Editing a minibinder against YcnE

The target is the putative monooxygenase YcnE.

Target sequence: MVTLIARLPIVEGRMDEALAAFKALMPEVAKEEGTVLYSLNVEKGNPNTLVVVEQYRDKESLKFHSSTPYLKEFFEKSASFTSGKTEIVIMEEISGV

Starting binder sequence: DRAREVVEEVLENEPNDEEIKERMKGLDPNDPEDLQIWFLLQLILQTPKSPEEIREIVDFFFN

The predicted pose of the binder on its target:
Amino acid sequence: MVTLIARLPIVEGRMDEALAAFKALMPEVAKEEGTVLYSLNVEKGNPNTLVVVEQYRDKESLKFHSSTPYLKEFFEKSASFTSGKTEIVIMEEISGV
Amino acid sequence: DRAREVVEEVLENEPNDEEIKERMKGLDPNDPEDLQIWFLLQLILQTPKSPEEIREIVDFFFN
């Protein structure tokens, strides 16, 4: 599987905007056949940092997710509530349970 | 593959953030290949990684 982590630094006081944007995005992501996991988290020790942990069955599943209009809309909205660049790490899974 | 060609051209020319943003505005949101280009350009724009690291991610995406 393909694992992706996205770390979003959120502007202090705009967490509600960020959470609302994810509430609009996540139901569309849930319809994606090849998306196995899409988990929204807050980073311990960094209360203004949201972390999304994502898993896709294969590269084609990630390509599908990446080519959707609702993901583009989310990234466009994110300019209003992120305080810096979003860090994205893409990984190939070696082993999982 | 038009998406690979566009993204690799961007990586070779090392444009500033404003040039990348302008290129993204010309993309058609109804074309899945243009949305894929948009995502990869957004990744380049957002990620604090070296050009080599970004190229490895792009190569992974297309190979």
């Amino acid at each position: 599987m393909v694992t992706l982590i996205a770390r979003l630094p959120i502007v202090e006081g705009r967490m509600d905007e960020a959470l609302a944007a994810f509430k609009a995005l996540m139901p569309e992501v849930a319809k994606e056949e090849g998306t196995v996991l899409y988990s929204l988290n807050v980073e311990k020790g960094n209360p203004n940092t949201l972390v999304v942990v994502e898993q896709y069955r294969d590269k084609e599943s990630l390509k599908f997710h990446s080519s959707t209009p609702y993901l583009k809309e989310f990234f466009e909205k994110s300019a209003s509530f992120t305080s810096g660049k979003t860090e994205i790490v893409i990984m190939e899974e070696i082993s999982g349970v | 593959d038009r998406a690979r060609e566009v993204v690799e051209e961007v990586l070779e020319n090392e444009p500033n953030d404003e040039e990348i943003k302008e290129r993204m505005k010309g993309l058609d949101p109804n074309d899945p290949e243009d949305l894929q280009i948009w995502f990869l350009l957004q990744l380049i724009l957002q990620t604090p990684k070296s050009p080599e690291e970004i190229r490895e991610i792009v190569d992974f995406f297309f190979n």

All structures and binding outcomes here are computed predictions, and none comes from an experiment.

The first mutant carries F62G, in helix 4 of the binder, where the phenylalanine only grazes the target's K63. It scores level with its parent, the starting design, and is not kept. Glycine makes no lasting contact. Elsewhere, binder Q36 gains hydrogen bonds to target S66 and S67, while binder F60 loses touch with target I90. The ring at position 62 appears dispensable.

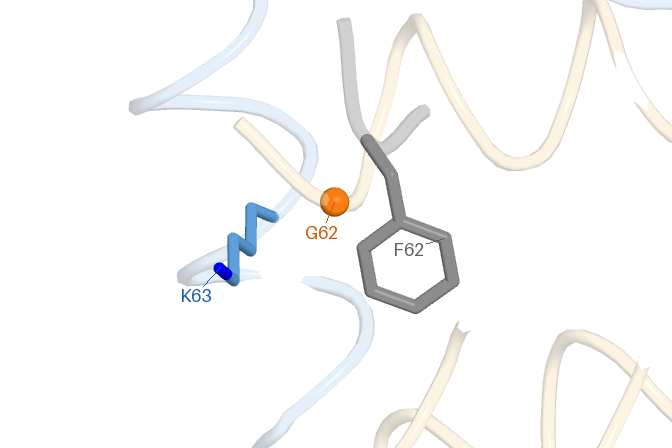
F62G beside target K63, with the old side chain in gray, the new residue in orange and the target's residues in blue. These views use one predicted model apiece and draw its polar contacts as dashes; the discussion ignores those that don't recur across predictions.

L35D and Q36Y change neighbors in helix 3. L35 rests against target S67, T68, P69 and K72, while Q36 skims K63, S66 and S67. Predicted binding is about the same, so the parent stays. D35 keeps the S67 contact and forms a salt bridge with K72, and Y36 lies against K63 and S66, but binder F61 loses its hold on K63. The new interactions may simply offset those given up.

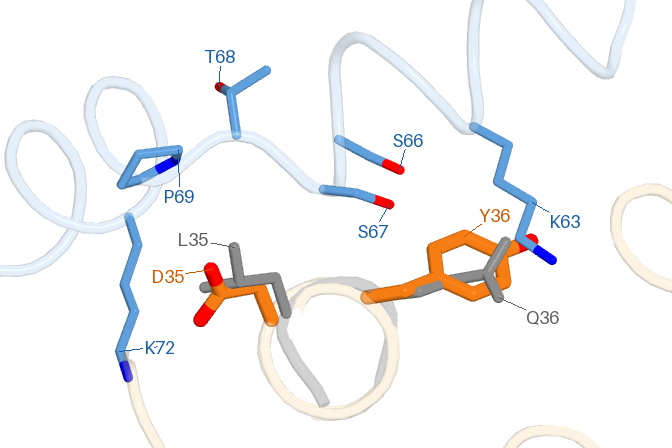
L35D and Q36Y with target K63, S66, S67, T68, P69 and K72.

L35E replaces the same leucine beside the target's S67 to K72 stretch, and F62K replaces the ring near target K63. The pair scores below the parent. No reliable bound arrangement emerges, so contacts cannot explain the loss. A lysine might be repelled by K63, or glutamate might fit less well than aspartate, but neither edit is tested alone.

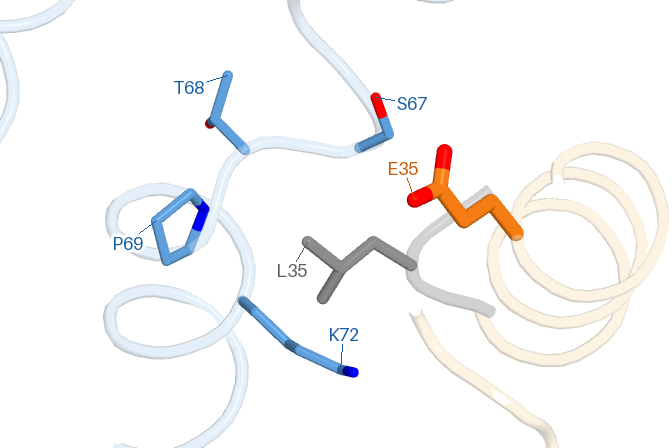
L35E with target S67, T68, P69 and K72.

F60Y and F61H make two rings in helix 4 more polar. F60 sits against target V2, K59, I90 and E92, and F61 against L62 and K63, with backbone hydrogen bonds to K59 and K63 respectively. The result is a predicted loss, and the binder's placement becomes uncertain. Burying a polar group among these side chains may cost more in lost hydration than it repays, though either edit could be responsible.

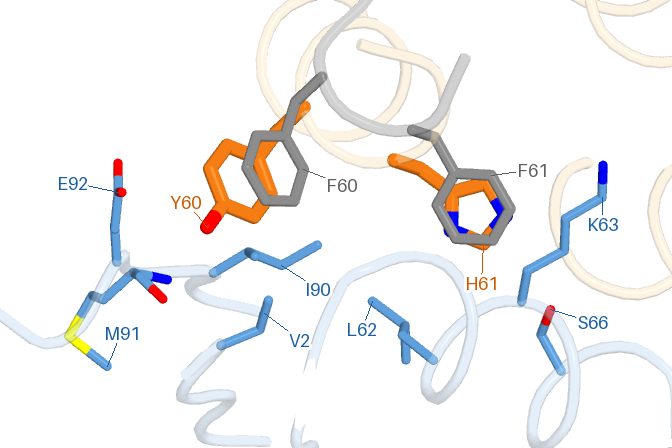
F60Y and F61H among target V2, L62, K63, I90 and E92.

L35F and L45F put aromatic rings at two sites in helix 3. L35 contacts the target around P69, and L45 makes a backbone hydrogen bond to target K85. Predicted binding is weaker, with no dependable model of the complex. Added bulk at either site could disturb how the helix lies.

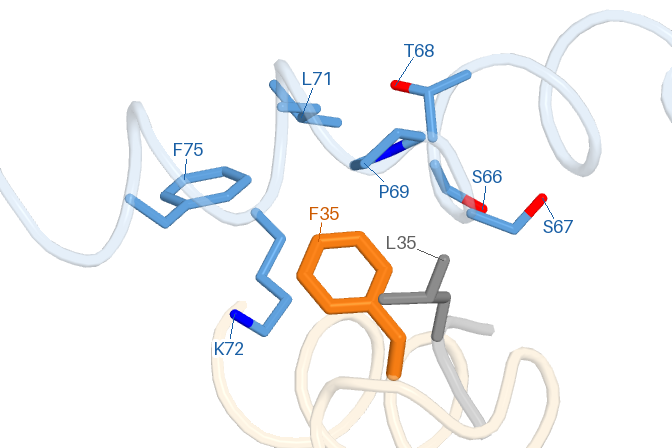
L35F, from the double mutant, with target residues including S67, P69, K72 and F75.

The next mutant has L35F alone, changing only the leucine that meets target S67, T68, P69 and K72. It too scores below the parent and cannot be placed with confidence. This edit is therefore enough for a predicted loss, perhaps because a large, rigid ring fits poorly where the target turns from one helix into the next.

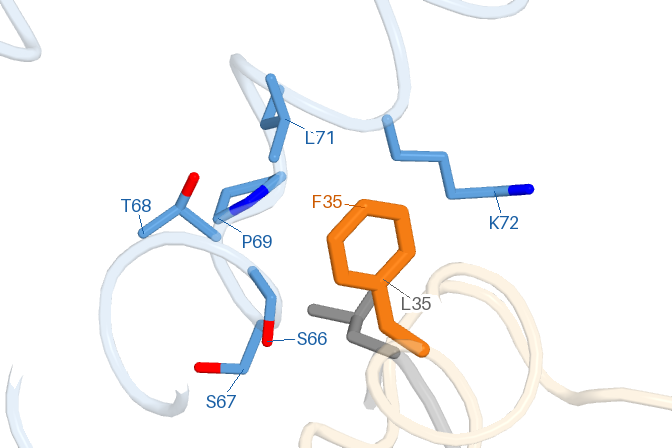
L35F alone, with target residues including S67, T68, P69 and K72.

Q36L in helix 3 comes with K49R in the following loop. Q36 brushes target K63, S66 and S67, and K49 just reaches target I88 and V89. There is no clear predicted change, and neither edit is kept. L36 remains at the margin, while R49 forms a hydrogen bond to the backbone of I88. Such a bond may add little when it must compete with water.

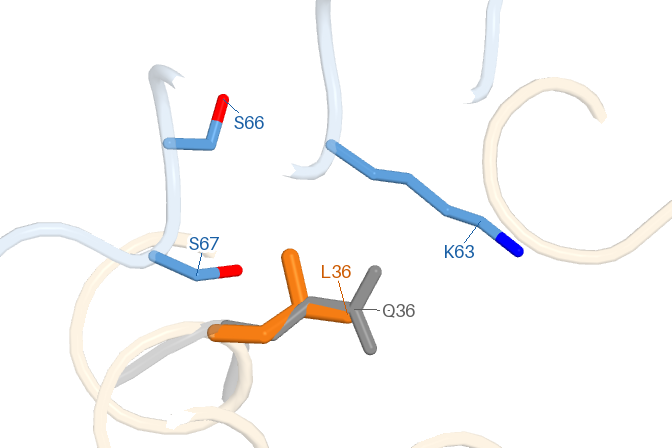
Q36L near target K63, S66 and S67.

F61L shrinks the helix 4 residue that leans on target L62 and K63. The mutant scores about even with the parent, which is retained. L61 holds on to L62 but loses K63, which binder F62 now contacts. Binder Q46 also settles against target T86, and binder F60 leaves target I90. A smaller hydrophobic side chain seems adequate here, given some adjustment around it.

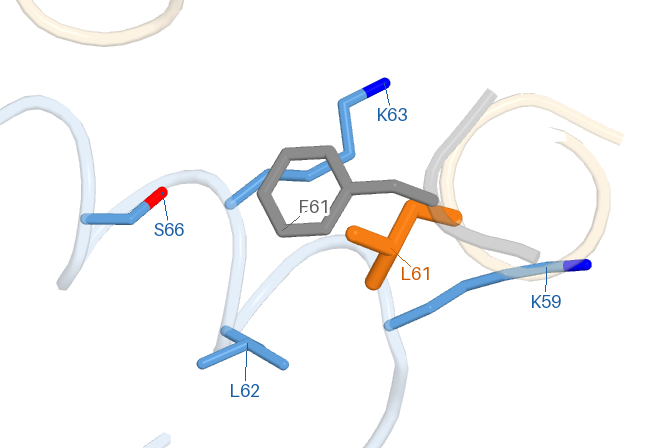
F61L with target K59, L62, K63 and S66.

L35G removes the side chain lying along target S67, T68, P69 and K72, while F60W enlarges the ring facing target V2, K59, I90 and E92. Together they leave predicted binding essentially unchanged and are not carried forward. G35 hardly meets the target, whereas W60 contacts V2, K59, I90 and now L62. Binder P29 and Q46 gain packing against target K72 and T86 respectively, and binder F39 loses target F75. A gain at one site could be masking a loss at the other.

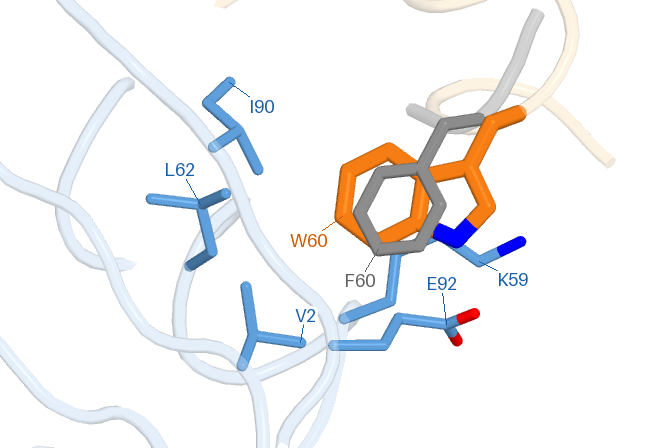
F60W with target V2, K59, L62, I90 and E92.

F61S puts a small polar residue in place of the ring covering target L62 and K63. The edit is predicted to weaken binding, and it yields no trustworthy complex. Since leucine is tolerated here, while serine and the mutant containing histidine fare worse, position 61 probably needs nonpolar bulk against L62.

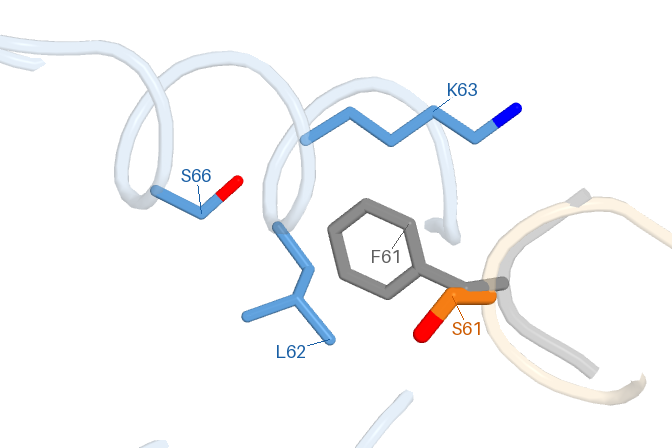
F61S laid onto the parent's pose, beside target L62, K63 and S66.

F39H and F60R alter both contacting helices. F39, in helix 3, lies against target S66, L71 and F75, and F60 occupies the patch around target V2 and I90. This mutant scores below the parent, with its position on the target unresolved. Each edit brings polarity to a largely nonpolar contact, a plausible cost that cannot be divided between them.

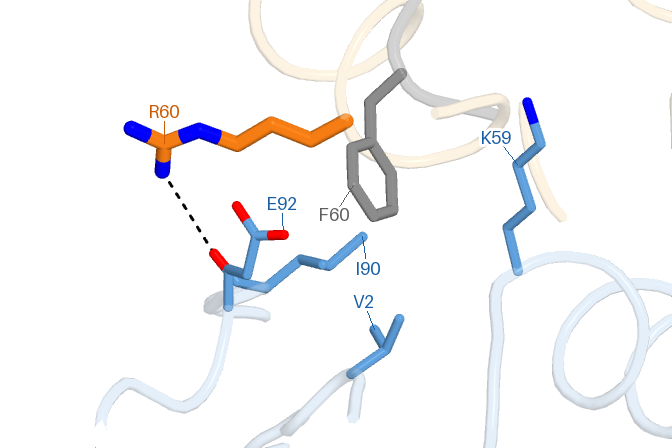
F60R with target V2, K59, I90 and E92.

F60E by itself swaps an acid for the ring touching target V2, K59, I90 and E92. A predicted loss follows, again without a settled binding geometry. Glutamate could in principle pair with K59, but it would cover V2 and I90 poorly and might be repelled by E92. The site seems to favor a large hydrophobic surface despite its charged residues.

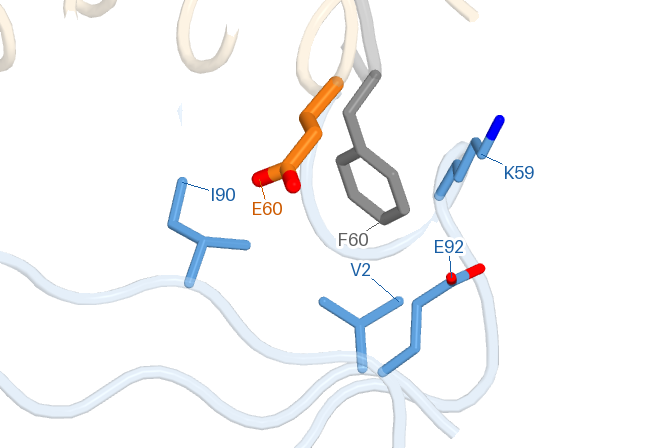
F60E laid onto the parent's pose, with target V2, K59, I90 and E92.

Q42M and Q46I replace two glutamines a turn apart in helix 3. Q42 touches target F75, and Q46 forms a hydrogen bond to the backbone of target T86. The mutant scores far above the parent and takes its place. M42 stays against F75, while I46 contacts both F75 and T86 and makes a hydrogen bond with T86 from backbone to backbone. Binder T47 and K49 now rest on target I88, and binder Q36 bonds to target S66. The likely explanation is that nonpolar side chains bury F75 better than amides do, while the main chain preserves a polar link. The credit belongs to the pair, since neither edit is isolated.

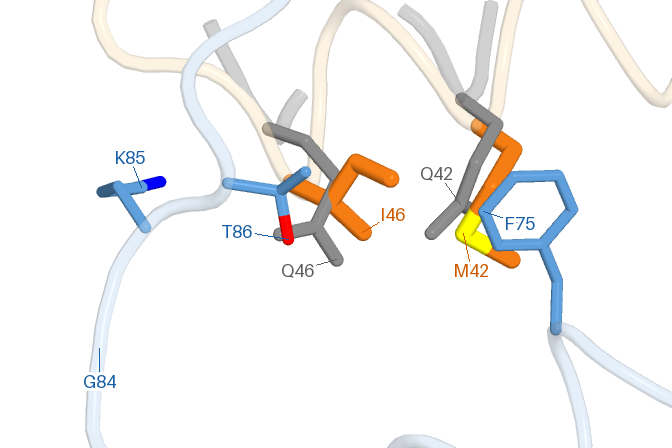
Q42M and Q46I with target F75, G84, K85 and T86.

On this new parent, Q36L removes the glutamine that forms a hydrogen bond with target S66. Predicted binding is stronger, and the edit is kept. L36 lies against target K63, presumably along the hydrocarbon part of the lysine. The same edit made no clear difference earlier alongside K49R, so its value may depend on how helix 3 is seated, or K49R may have hidden it.

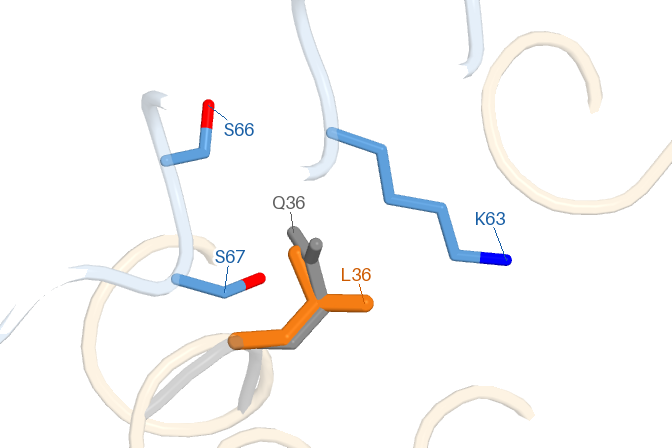
Q36L with target K63, S66 and S67.

L36F and F60W enlarge two side chains. In the current parent, L36 contacts target K63, and F60 contacts target V2 and K59. The pair brings a predicted gain and becomes the parent. F36 spans K63 and S66. W60 keeps V2 and K59, adds L62 and I90, and makes a backbone hydrogen bond to K59 and a hydrogen bond to target E92. Tryptophan's broad ring and NH donor seem well matched to a nonpolar patch bordered by an acid, although F36 could account for some or all of the gain.

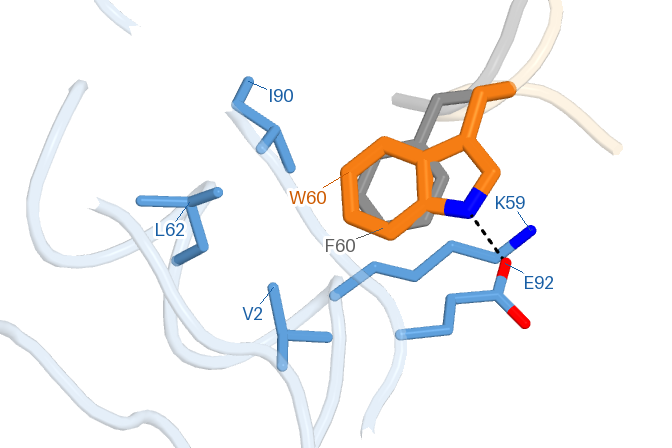
F60W among target V2, K59, L62, I90 and E92.

F36L and W38Y reduce two side chains in helix 3. F36 covers target K63 and S66, and W38 lies across target K72, F75 and E76. The mutant scores far below the parent and is set aside. L36 retains only K63, and Y38 only K72. Leucine served well at position 36 in an earlier parent, so uncovering F75 and E76 is the likelier cause, but both edits may contribute.

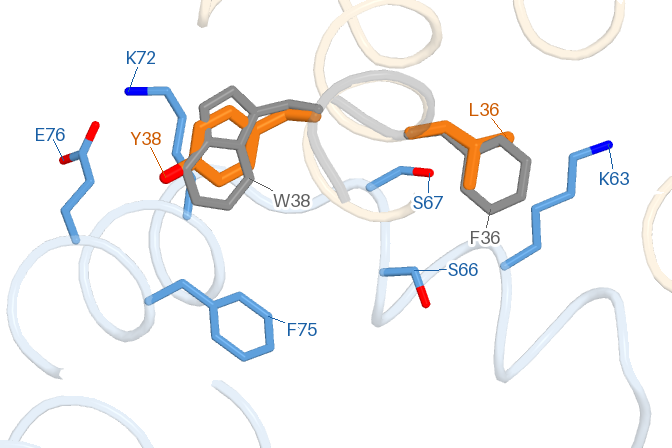
F36L and W38Y with target K63, S66, S67, K72, F75 and E76.

The best design overall carries Q36F, Q42M, Q46I and F60W. It scores far above the starting design, and its interface is predicted with confidence.

Final binder sequence: DRAREVVEEVLENEPNDEEIKERMKGLDPNDPEDLFIWFLLMLILITPKSPEEIREIVDWFFN

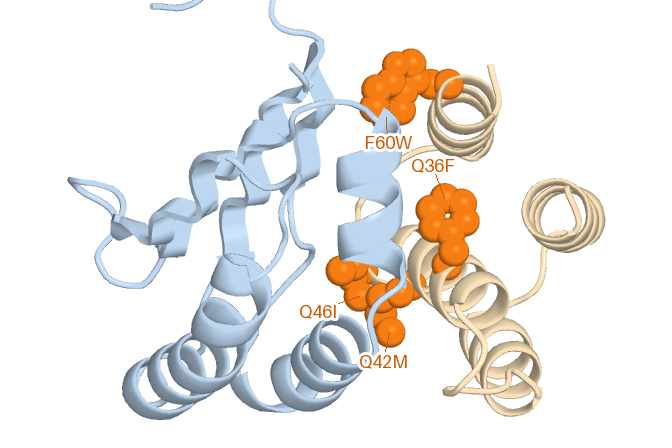
The whole final complex, with the target in pale blue, the binder in pale orange and the side chains that differ from the start as orange spheres.

The predictions favor a binder that surrounds the target's F75 with hydrophobic side chains, here W38, F39, M42 and I46 of helix 3. On the same helix, leucine suits position 35 beside target P69, and a nonpolar residue suits position 36 against target K63. Hydrogen bonds involving the backbone tie binder L45, I46 and K49 to target K85, T86 and I88. In helix 4, the favored arrangement is a large aromatic at position 60, with tryptophan reaching target V2, K59, L62, I90 and E92, and phenylalanine or leucine at position 61 against target L62. Binder position 62 appears to need no side chain.

The predictions disfavor phenylalanine at binder position 35, glutamate at 60 and serine at 61. Paired edits also suggest avoiding a smaller ring at 38, histidine at 39 or 61, and tyrosine or arginine at 60. Although the target's site is rich in lysines, no mutant with an added charge brings a predicted gain, whereas every gain comes with broader nonpolar contact.